The target is an antibiotic biosynthesis monooxygenase from Mycobacterium, or possibly one domain of it: MTVTVTLELRFKPEEVAAGRELMGRTLEVTRAFEGNVRTYTLVDADDEAHWLIYEIWESVEADDAYRAFRAGEGKVTQLPPLLAAPPVKTRYVDSDI

The starting antibody Fv, with heavy and light chains each numbered sequentially: VH: QVQLTESGPGLVAPSQSLSITCTVSGFSPTFSLDHWVRQPPGKGLEWLVVISFNNRKFYNSALKSRLSISKDNSKSQVFLKMNSLQTDDTAMYYCARFADEWYWGQGTTLTVSS VL: DIELTQSPATLSVTPGDSVSLSCRASQSVFSNLHWYQQKSHESPRLLIKYVSSRDSGIPSRFSGSGSGTDFTLSINSVETEDFGMYFCQQTEEYPLTFGGGTKLEIK

This is the structural model for those sequences.
Amino acid sequence: MTVTVTLELRFKPEEVAAGRELMGRTLEVTRAFEGNVRTYTLVDADDEAHWLIYEIWESVEADDAYRAFRAGEGKVTQLPPLLAAPPVKTRYVDSDI
Amino acid sequence: QVQLTESGPGLVAPSQSLSITCTVSGFSPTFSLDHWVRQPPGKGLEWLVVISFNNRKFYNSALKSRLSISKDNSKSQVFLKMNSLQTDDTAMYYCARFADEWYWGQGTTLTVSS
Amino acid sequence: DIELTQSPATLSVTPGDSVSLSCRASQSVFSNLHWYQQKSHESPRLLIKYVSSRDSGIPSRFSGSGSGTDFTLSINSVETEDFGMYFCQQTEEYPLTFGGGTKLEIK
């Protein structure tokens, strides 16, 4: 069963250009990772430093494998210094509505 | 220094198959995406196919039935195969690798002619 | 598939002119839009990545802008070494696609 994951990012205003470049490179790997169905990059229409990464995964297991990758070998150590606040990750399942 | 080198047959007859090898030297990436791109003479760039570090593959929609990609990590090689060649498959064929940065080979020419 | 349409097809200019090249996507590619330069008999050379970030060693006269579906490569004060082909590429979704190119040539 597919799951949807959102990753909310708040960049320091002066780091938006660097954040764009870093996330572009990071998400190239994400889109090619086994089980990623789709990954969208959304930017707050009123705040270019406020982003939402919207990910669809084939299963909870696929998302878990990806998170384990990012916690280990695939860790993006360049991201925290660019952020004004910690990322917020939320995982959703489909609604019956 | 990262270097990508394509090697292929140069000239083939219509209806035959193309096999090109990309050999990558100068680094040992943990996570890379390996692409093939072609360019017909005097025309634009056309993306063909990618293979990911965990063997996921994506194909050009119009060419999918004729393309295959594989790799041998122990030899640092990526292989392109294309079947049922026609004269309009004549092009420069490039391999390219994404590993935080993009790296391009110099290309190898394929001419499809009787 | 995301189609990228570049305009104009050919741009004839005198060295010292400033120019803008257009790339339009058939659907949003967000910031996953890149620009390449290609001179005769050479491999493509990445100029601008992720809309506006110059690749290493690229002169500051090159700049990129845009978002979503409408993107521009600007060259301030064209130099003789800048003549050649320019391609945009999207990496938002597979299959990856390139624009048809703009030829920048001397007037």

No experiment stands behind the structures or binding outcomes here; all are computed predictions.

## Variant 1: light 91 and 92

Q: Should light p.Thr91Ile and p.Glu92Gln go into the affinity-maturation round together?

A: Yes; the pair is predicted to boost binding over the starting design. Both positions are in CDR-L3. Light Thr91 hydrogen-bonds to target Glu28 and rests against it, while isoleucine keeps only the packing. Glu28 finds other partners, gaining hydrogen bonds from light His34 and Tyr50.

Light Glu92 forms salt bridges with target Arg31 and Arg38, and its backbone bonds to Arg31. The neutral glutamine instead hydrogen-bonds to the backbone of target Thr39 and lies against Tyr40, both on a strand. A few contacts with target Arg20, Glu21 and Arg31 shift elsewhere too. The new arrangement apparently outweighs the lost charge pairs, but neither swap can take the credit alone. This variant becomes the parent, the design that new swaps are made on and compared with.

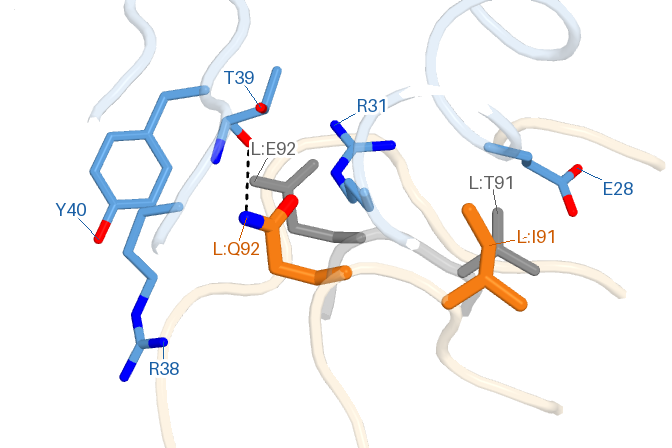
Light p.Thr91Ile and p.Glu92Gln, with old side chains in gray, new ones in orange, and target Glu28, Arg31, Arg38, Thr39 and Tyr40 in blue. The close-ups each come from a single predicted structure, whose polar contacts are dashed; the text goes by what most predictions agree on, which may be fewer bonds.

## Variant 2: heavy 31

Q: Does heavy p.Phe31Ile make this binder stickier to the target?

A: Yes, it is predicted to be stickier. In CDR-H1, the parent's phenylalanine sits against target Val29 and Phe69, a hydrophobic patch on the helices. Isoleucine touches the same residues, so the contacts don't explain the gain. A compact, branched side chain may simply fit more comfortably than a flat ring. The swap carries forward.

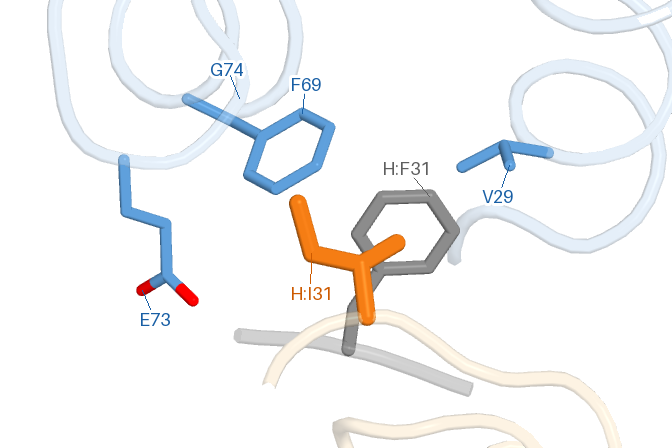
Heavy p.Phe31Ile with target Val29, Phe69, Glu73 and Gly74.

## Variant 3: heavy 98

Q: What would you expect if heavy p.Phe98Met were applied to the binder?

A: Expect weaker binding, likely. Heavy Phe98, in CDR-H3, lies against target Arg25 and Glu28 along a helix. Methionine keeps Glu28 but loses Arg25. The salt bridge from heavy Asp100 to Arg25 also disappears, as does a hydrogen bond from light Ser53 to target Arg20.

A broad aromatic face is a good resting surface for arginine. It may hold Arg25 in place for Asp100 in a way that a thin, flexible methionine cannot. The parent keeps Phe98.

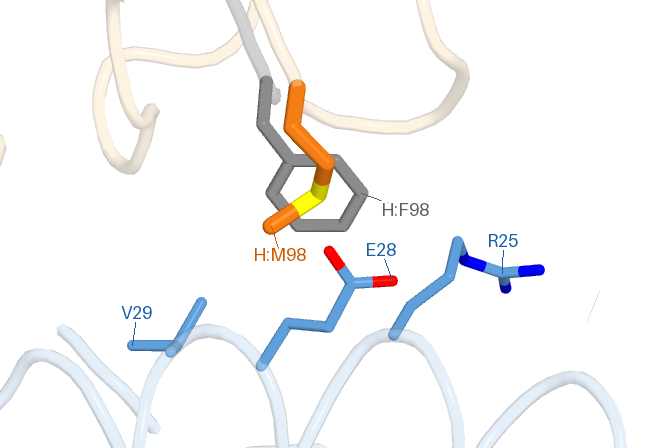
Heavy p.Phe98Met with target Arg25, Glu28 and Val29.

## Variant 4: heavy 33

Q: How should the heavy p.Leu33Trp variant be ranked against the parent in binding the target?

A: Far below it, by prediction. Heavy Leu33, in CDR-H1, nestles against target Ala32. With tryptophan there, the complex has no reliable modelled arrangement, so there are no new contacts to read. Alanine's tiny side chain lets the binder come close to the helix, and a bulky indole may not fit the gap. Leucine stays.

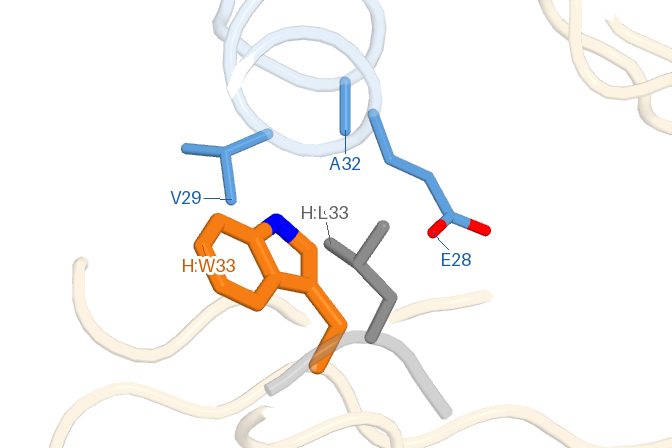
Heavy p.Leu33Trp with target Glu28, Val29 and Ala32.

## Variant 5: heavy 33

Q: How's binding affected by heavy p.Leu33Pro?

A: Negatively, and by a wide margin in the prediction. Again, leucine's contact with target Ala32 gives way to a complex that cannot be placed with confidence. Excess bulk can't be the whole story at this position, since proline is small. It has less reach, lacks a backbone NH and restricts the chain's shape. The site plausibly needs both a leucine-sized side chain and an undisturbed backbone, and the parent is unchanged.

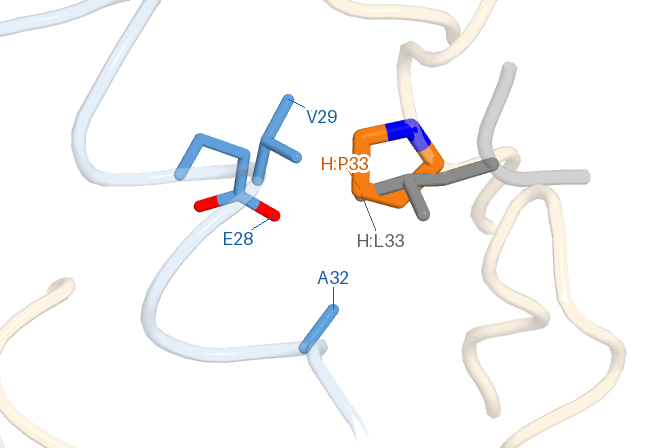
Heavy p.Leu33Pro with target Glu28, Val29 and Ala32.

## Variant 6: heavy 56

Q: Should heavy p.Arg56Ser go into the affinity-maturation round?

A: It's optional; predicted binding seems unaffected. Heavy Arg56 reaches from CDR-H2 to a target loop, hydrogen-bonding to the backbone of Phe33 and Asn36, packing against Phe33 and Glu34, and pairing with Glu34's charge. Serine keeps the packing on Glu34 and bonds to that residue's backbone. Elsewhere, light Tyr94 gains contact with target Arg31, and light Ser52 loses its bond to target Arg20.

The salt bridge looks dispensable, perhaps because a small polar residue can still engage the loop's backbone. With no clear gain, the parent retains arginine.

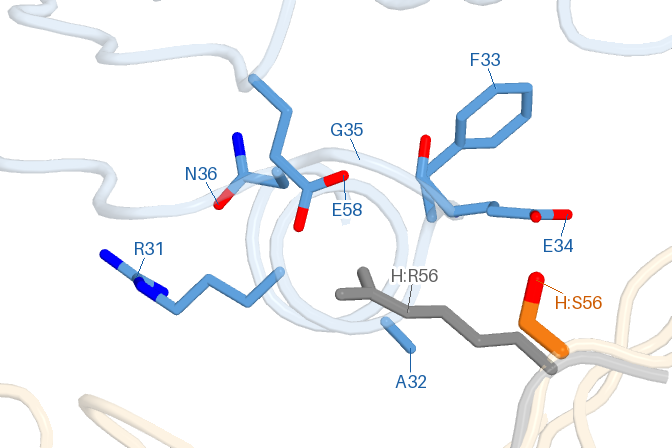
Heavy p.Arg56Ser with target residues Arg31 through Asn36 and Glu58.

## Variant 7: light 31

Q: Does light p.Ser31Asp make this binder stickier to the target?

A: No, it is modelled as about equally sticky. Light Ser31, in CDR-L1, only grazes target Arg20, whereas aspartate forms a salt bridge with it. Charged groups must shed water to pair up, and that cost may cancel the benefit here. The swap is not kept.

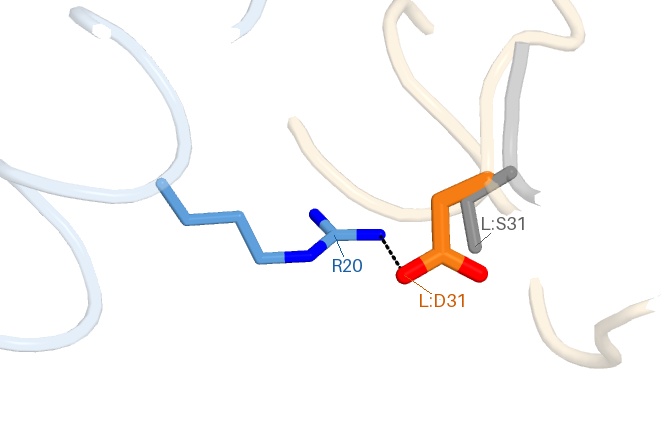
Light p.Ser31Asp with target Arg20.

## Variant 8: heavy 98

Q: What would you expect from heavy p.Phe98Pro?

A: Expect much weaker binding, likely. Where phenylalanine covers target Arg25 and Glu28, proline hardly reaches Glu28. Heavy Asp100 loses its salt bridge with Arg25, and light Tyr50 stops packing against Glu28, although heavy Leu33 picks up contact there.

Methionine also loses the Arg25 interactions, but it still covers Glu28. Proline's larger drop may reflect giving that up too, along with strain in CDR-H3. Phe98 remains.

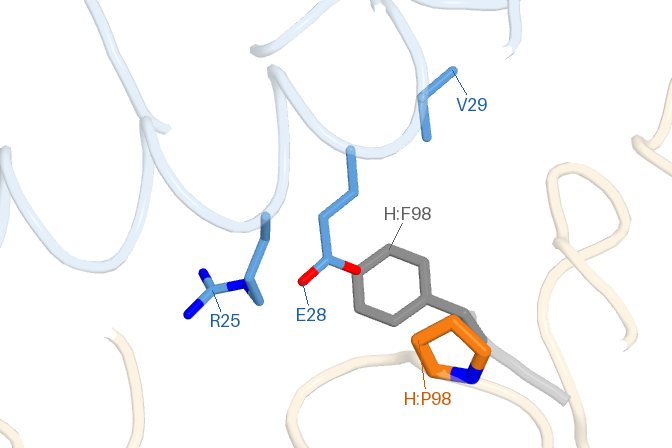
Heavy p.Phe98Pro with target Arg25, Glu28 and Val29.

## Variant 9: light 32

Q: Where should the light p.Asn32Glu variant rank against the parent in binding?

A: Above it, according to the prediction. Light Asn32, in CDR-L1, hydrogen-bonds to target Arg31. Glutamate is longer and negatively charged, and it both lies along that arginine and forms a salt bridge with it. This gives Arg31 an acidic partner again, a role light Glu92 plays in the starting design.

Heavy Ile31 also gains contact with target Glu73, and light Tyr50 with target Arg25. Meanwhile, light Tyr50, Ser52 and Ser53 all lose hydrogen bonds to target Arg20. The trade suggests that a well-packed charge pair at Arg31 is worth more than those bonds. This is the new parent.

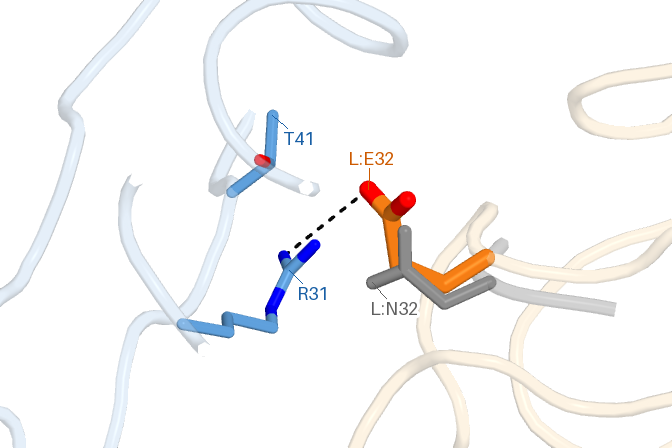
Light p.Asn32Glu with target Arg31 and Thr41.

## Variant 10: heavy 54

Q: How's binding affected by heavy p.Asn54Gln?

A: Positively, the prediction says. Heavy Asn54, in CDR-H2, just brushes target Phe33 and Glu34. Glutamine carries the same amide on a chain one carbon longer, and it settles against Phe33 while hydrogen-bonding to the backbone of Glu34. The extra reach seems to be what this target loop calls for. Gln54 joins the parent.

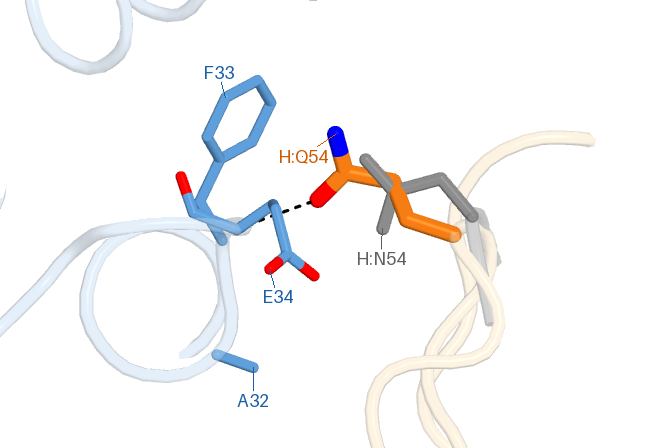
Heavy p.Asn54Gln with target Ala32, Phe33 and Glu34.

## Variant 11: light 52

Q: Should light p.Ser52His go into the affinity-maturation round?

A: It's optional; computed binding hardly changes. In this parent, light Ser52 of CDR-L2 has only a faint contact with target Arg20, and histidine makes no lasting contact with the target at all. The position appears to sit at the fringe, with little to win or lose. Serine stays.

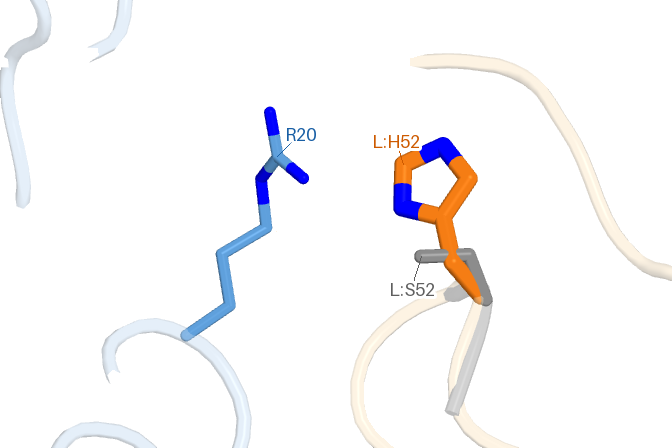
Light p.Ser52His with target Arg20.

## Variant 12: heavy 56

Q: Does heavy p.Arg56Tyr make this binder stickier to the target?

A: No, it is predicted to be far less sticky. Here heavy Arg56 hydrogen-bonds to the backbone of target Arg31, Phe33 and Asn36, and rests on Phe33 and Glu34. Tyrosine lies against Ala32 and Glu34 but makes none of those bonds. Heavy Thr30 also loses its hydrogen bond to target Glu73, and light Lys49 its packing on target Glu21, while light Tyr94 gains contact with Arg31.

Serine is tolerated here in an earlier parent, so losing the charge is unlikely to explain the drop. Arginine and serine both bond to the loop's backbone, whereas the stiff ring seems unable to and may nudge the wider interface out of position. The swap is dropped.

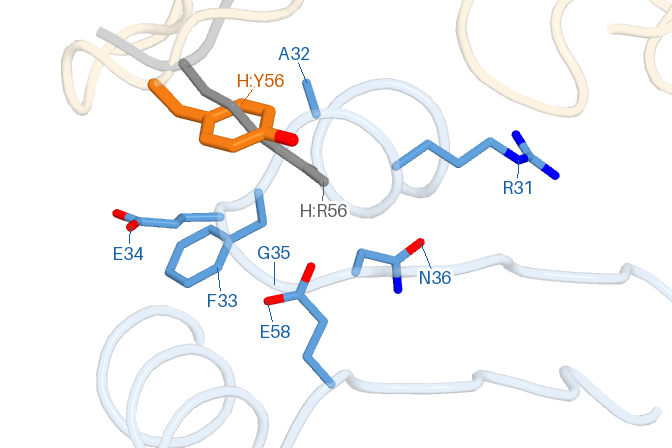
Heavy p.Arg56Tyr with target residues Arg31 through Asn36 and Glu58.

## Variant 13: heavy 33 and 53

Q: What would you expect if heavy p.Leu33Phe and p.Phe53Met were applied together?

A: Expect much weaker binding, probably. In the parent, heavy Leu33 meets target Ala32, and heavy Phe53 in CDR-H2 covers the hydrophobic cluster of target Val29, Phe33 and Phe69. The variant yields no trustworthy pose, so its contacts are unknown.

A ring at heavy 33 may crowd the site, as tryptophan seems to, and methionine may cover the cluster less well. The two effects can't be separated, and neither swap is kept.

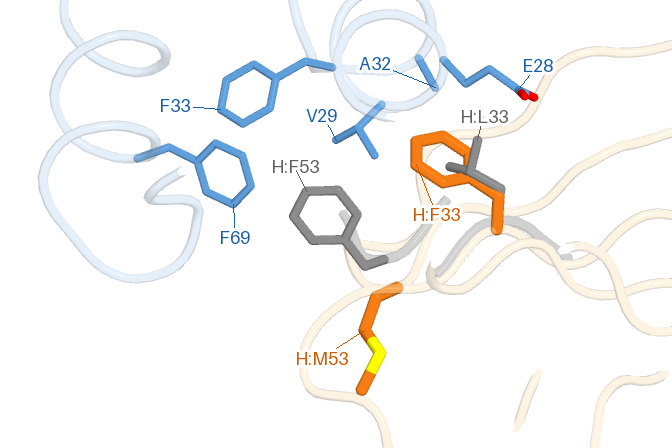
Heavy p.Leu33Phe and p.Phe53Met, laid onto the parent's pose, with target Glu28, Val29, Ala32, Phe33 and Phe69.

## Variant 14: heavy 54

Q: How should the heavy p.Gln54Ile variant be ranked against the parent in binding?

A: Far below it, as modelled. Heavy Gln54 packs against target Phe33 and bonds to the backbone of Glu34. Isoleucine touches both residues, but its side chain cannot hydrogen-bond. Asparagine also lacks that bond, so its loss may be only part of the cost. A branched, greasy group might additionally shield the polar backbone from water without offering it a partner. Glutamine stays.

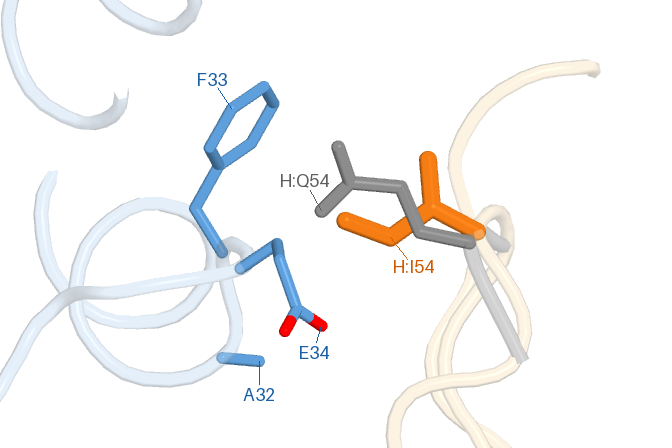
Heavy p.Gln54Ile with target Ala32, Phe33 and Glu34.

## Variant 15: light 30

Q: How's binding affected by light p.Phe30Ile?

A: It isn't, really, in the prediction. Light Phe30, in CDR-L1, lies across target Tyr40 and Leu42 on a strand. Isoleucine keeps Tyr40 and loses Leu42, and light Lys49 ends up near the similarly charged target Arg25. Neither change seems to cost much, which suggests that hydrophobic contact with Tyr40 is enough. The parent keeps phenylalanine.

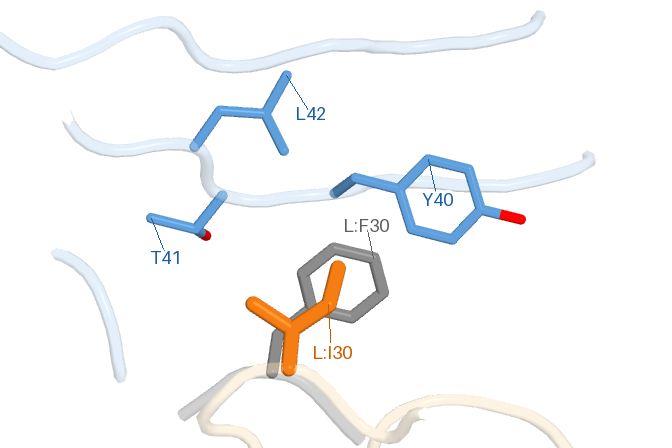
Light p.Phe30Ile with target Tyr40, Thr41 and Leu42.

## The resulting design

The best design overall is variant 10, which combines heavy p.Phe31Ile and p.Asn54Gln with light p.Asn32Glu, p.Thr91Ile and p.Glu92Gln. It is predicted to bind far better than the starting antibody, with a confidently modelled interface.

Its sequence: VH: QVQLTESGPGLVAPSQSLSITCTVSGFSPTISLDHWVRQPPGKGLEWLVVISFQNRKFYNSALKSRLSISKDNSKSQVFLKMNSLQTDDTAMYYCARFADEWYWGQGTTLTVSS VL: DIELTQSPATLSVTPGDSVSLSCRASQSVFSELHWYQQKSHESPRLLIKYVSSRDSGIPSRFSGSGSGTDFTLSINSVETEDFGMYFCQQIQEYPLTFGGGTKLEIK

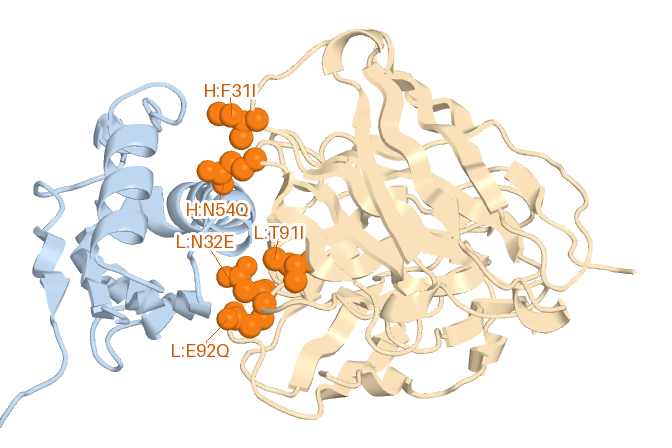
The whole final complex, with the target in pale blue, the binder in pale orange and side chains that differ from the start as orange spheres.

## What this target wants

The predictions favor closely fitted hydrophobic side chains against the target's helices: isoleucine at heavy 31 for Val29 and Phe69, leucine at heavy 33 for Ala32, and phenylalanine at heavy 98 for Arg25 and Glu28. Heavy Phe53 covers Val29, Phe33 and Phe69, though it is never varied alone. Light 30 accepts either phenylalanine or isoleucine against target Tyr40.

Along the target loop from Phe33 to Asn36, they favor side chains that hydrogen-bond to the backbone: glutamine at heavy 54, and arginine or serine at heavy 56. Target Arg31 suits a glutamate at light 32. Light Ile91 and Gln92 are favored as a pair, with target Glu28 held by hydrogen bonds from light His34, light Tyr50 and heavy Trp102. Swaps near target Arg20 offer little, even when they add a salt bridge.

The predictions argue against tryptophan or proline at heavy 33, phenylalanine there combined with methionine at heavy 53, and methionine or especially proline at heavy 98. They also disfavor isoleucine at heavy 54 and tyrosine at heavy 56, which touch the target loop without bonding to its backbone.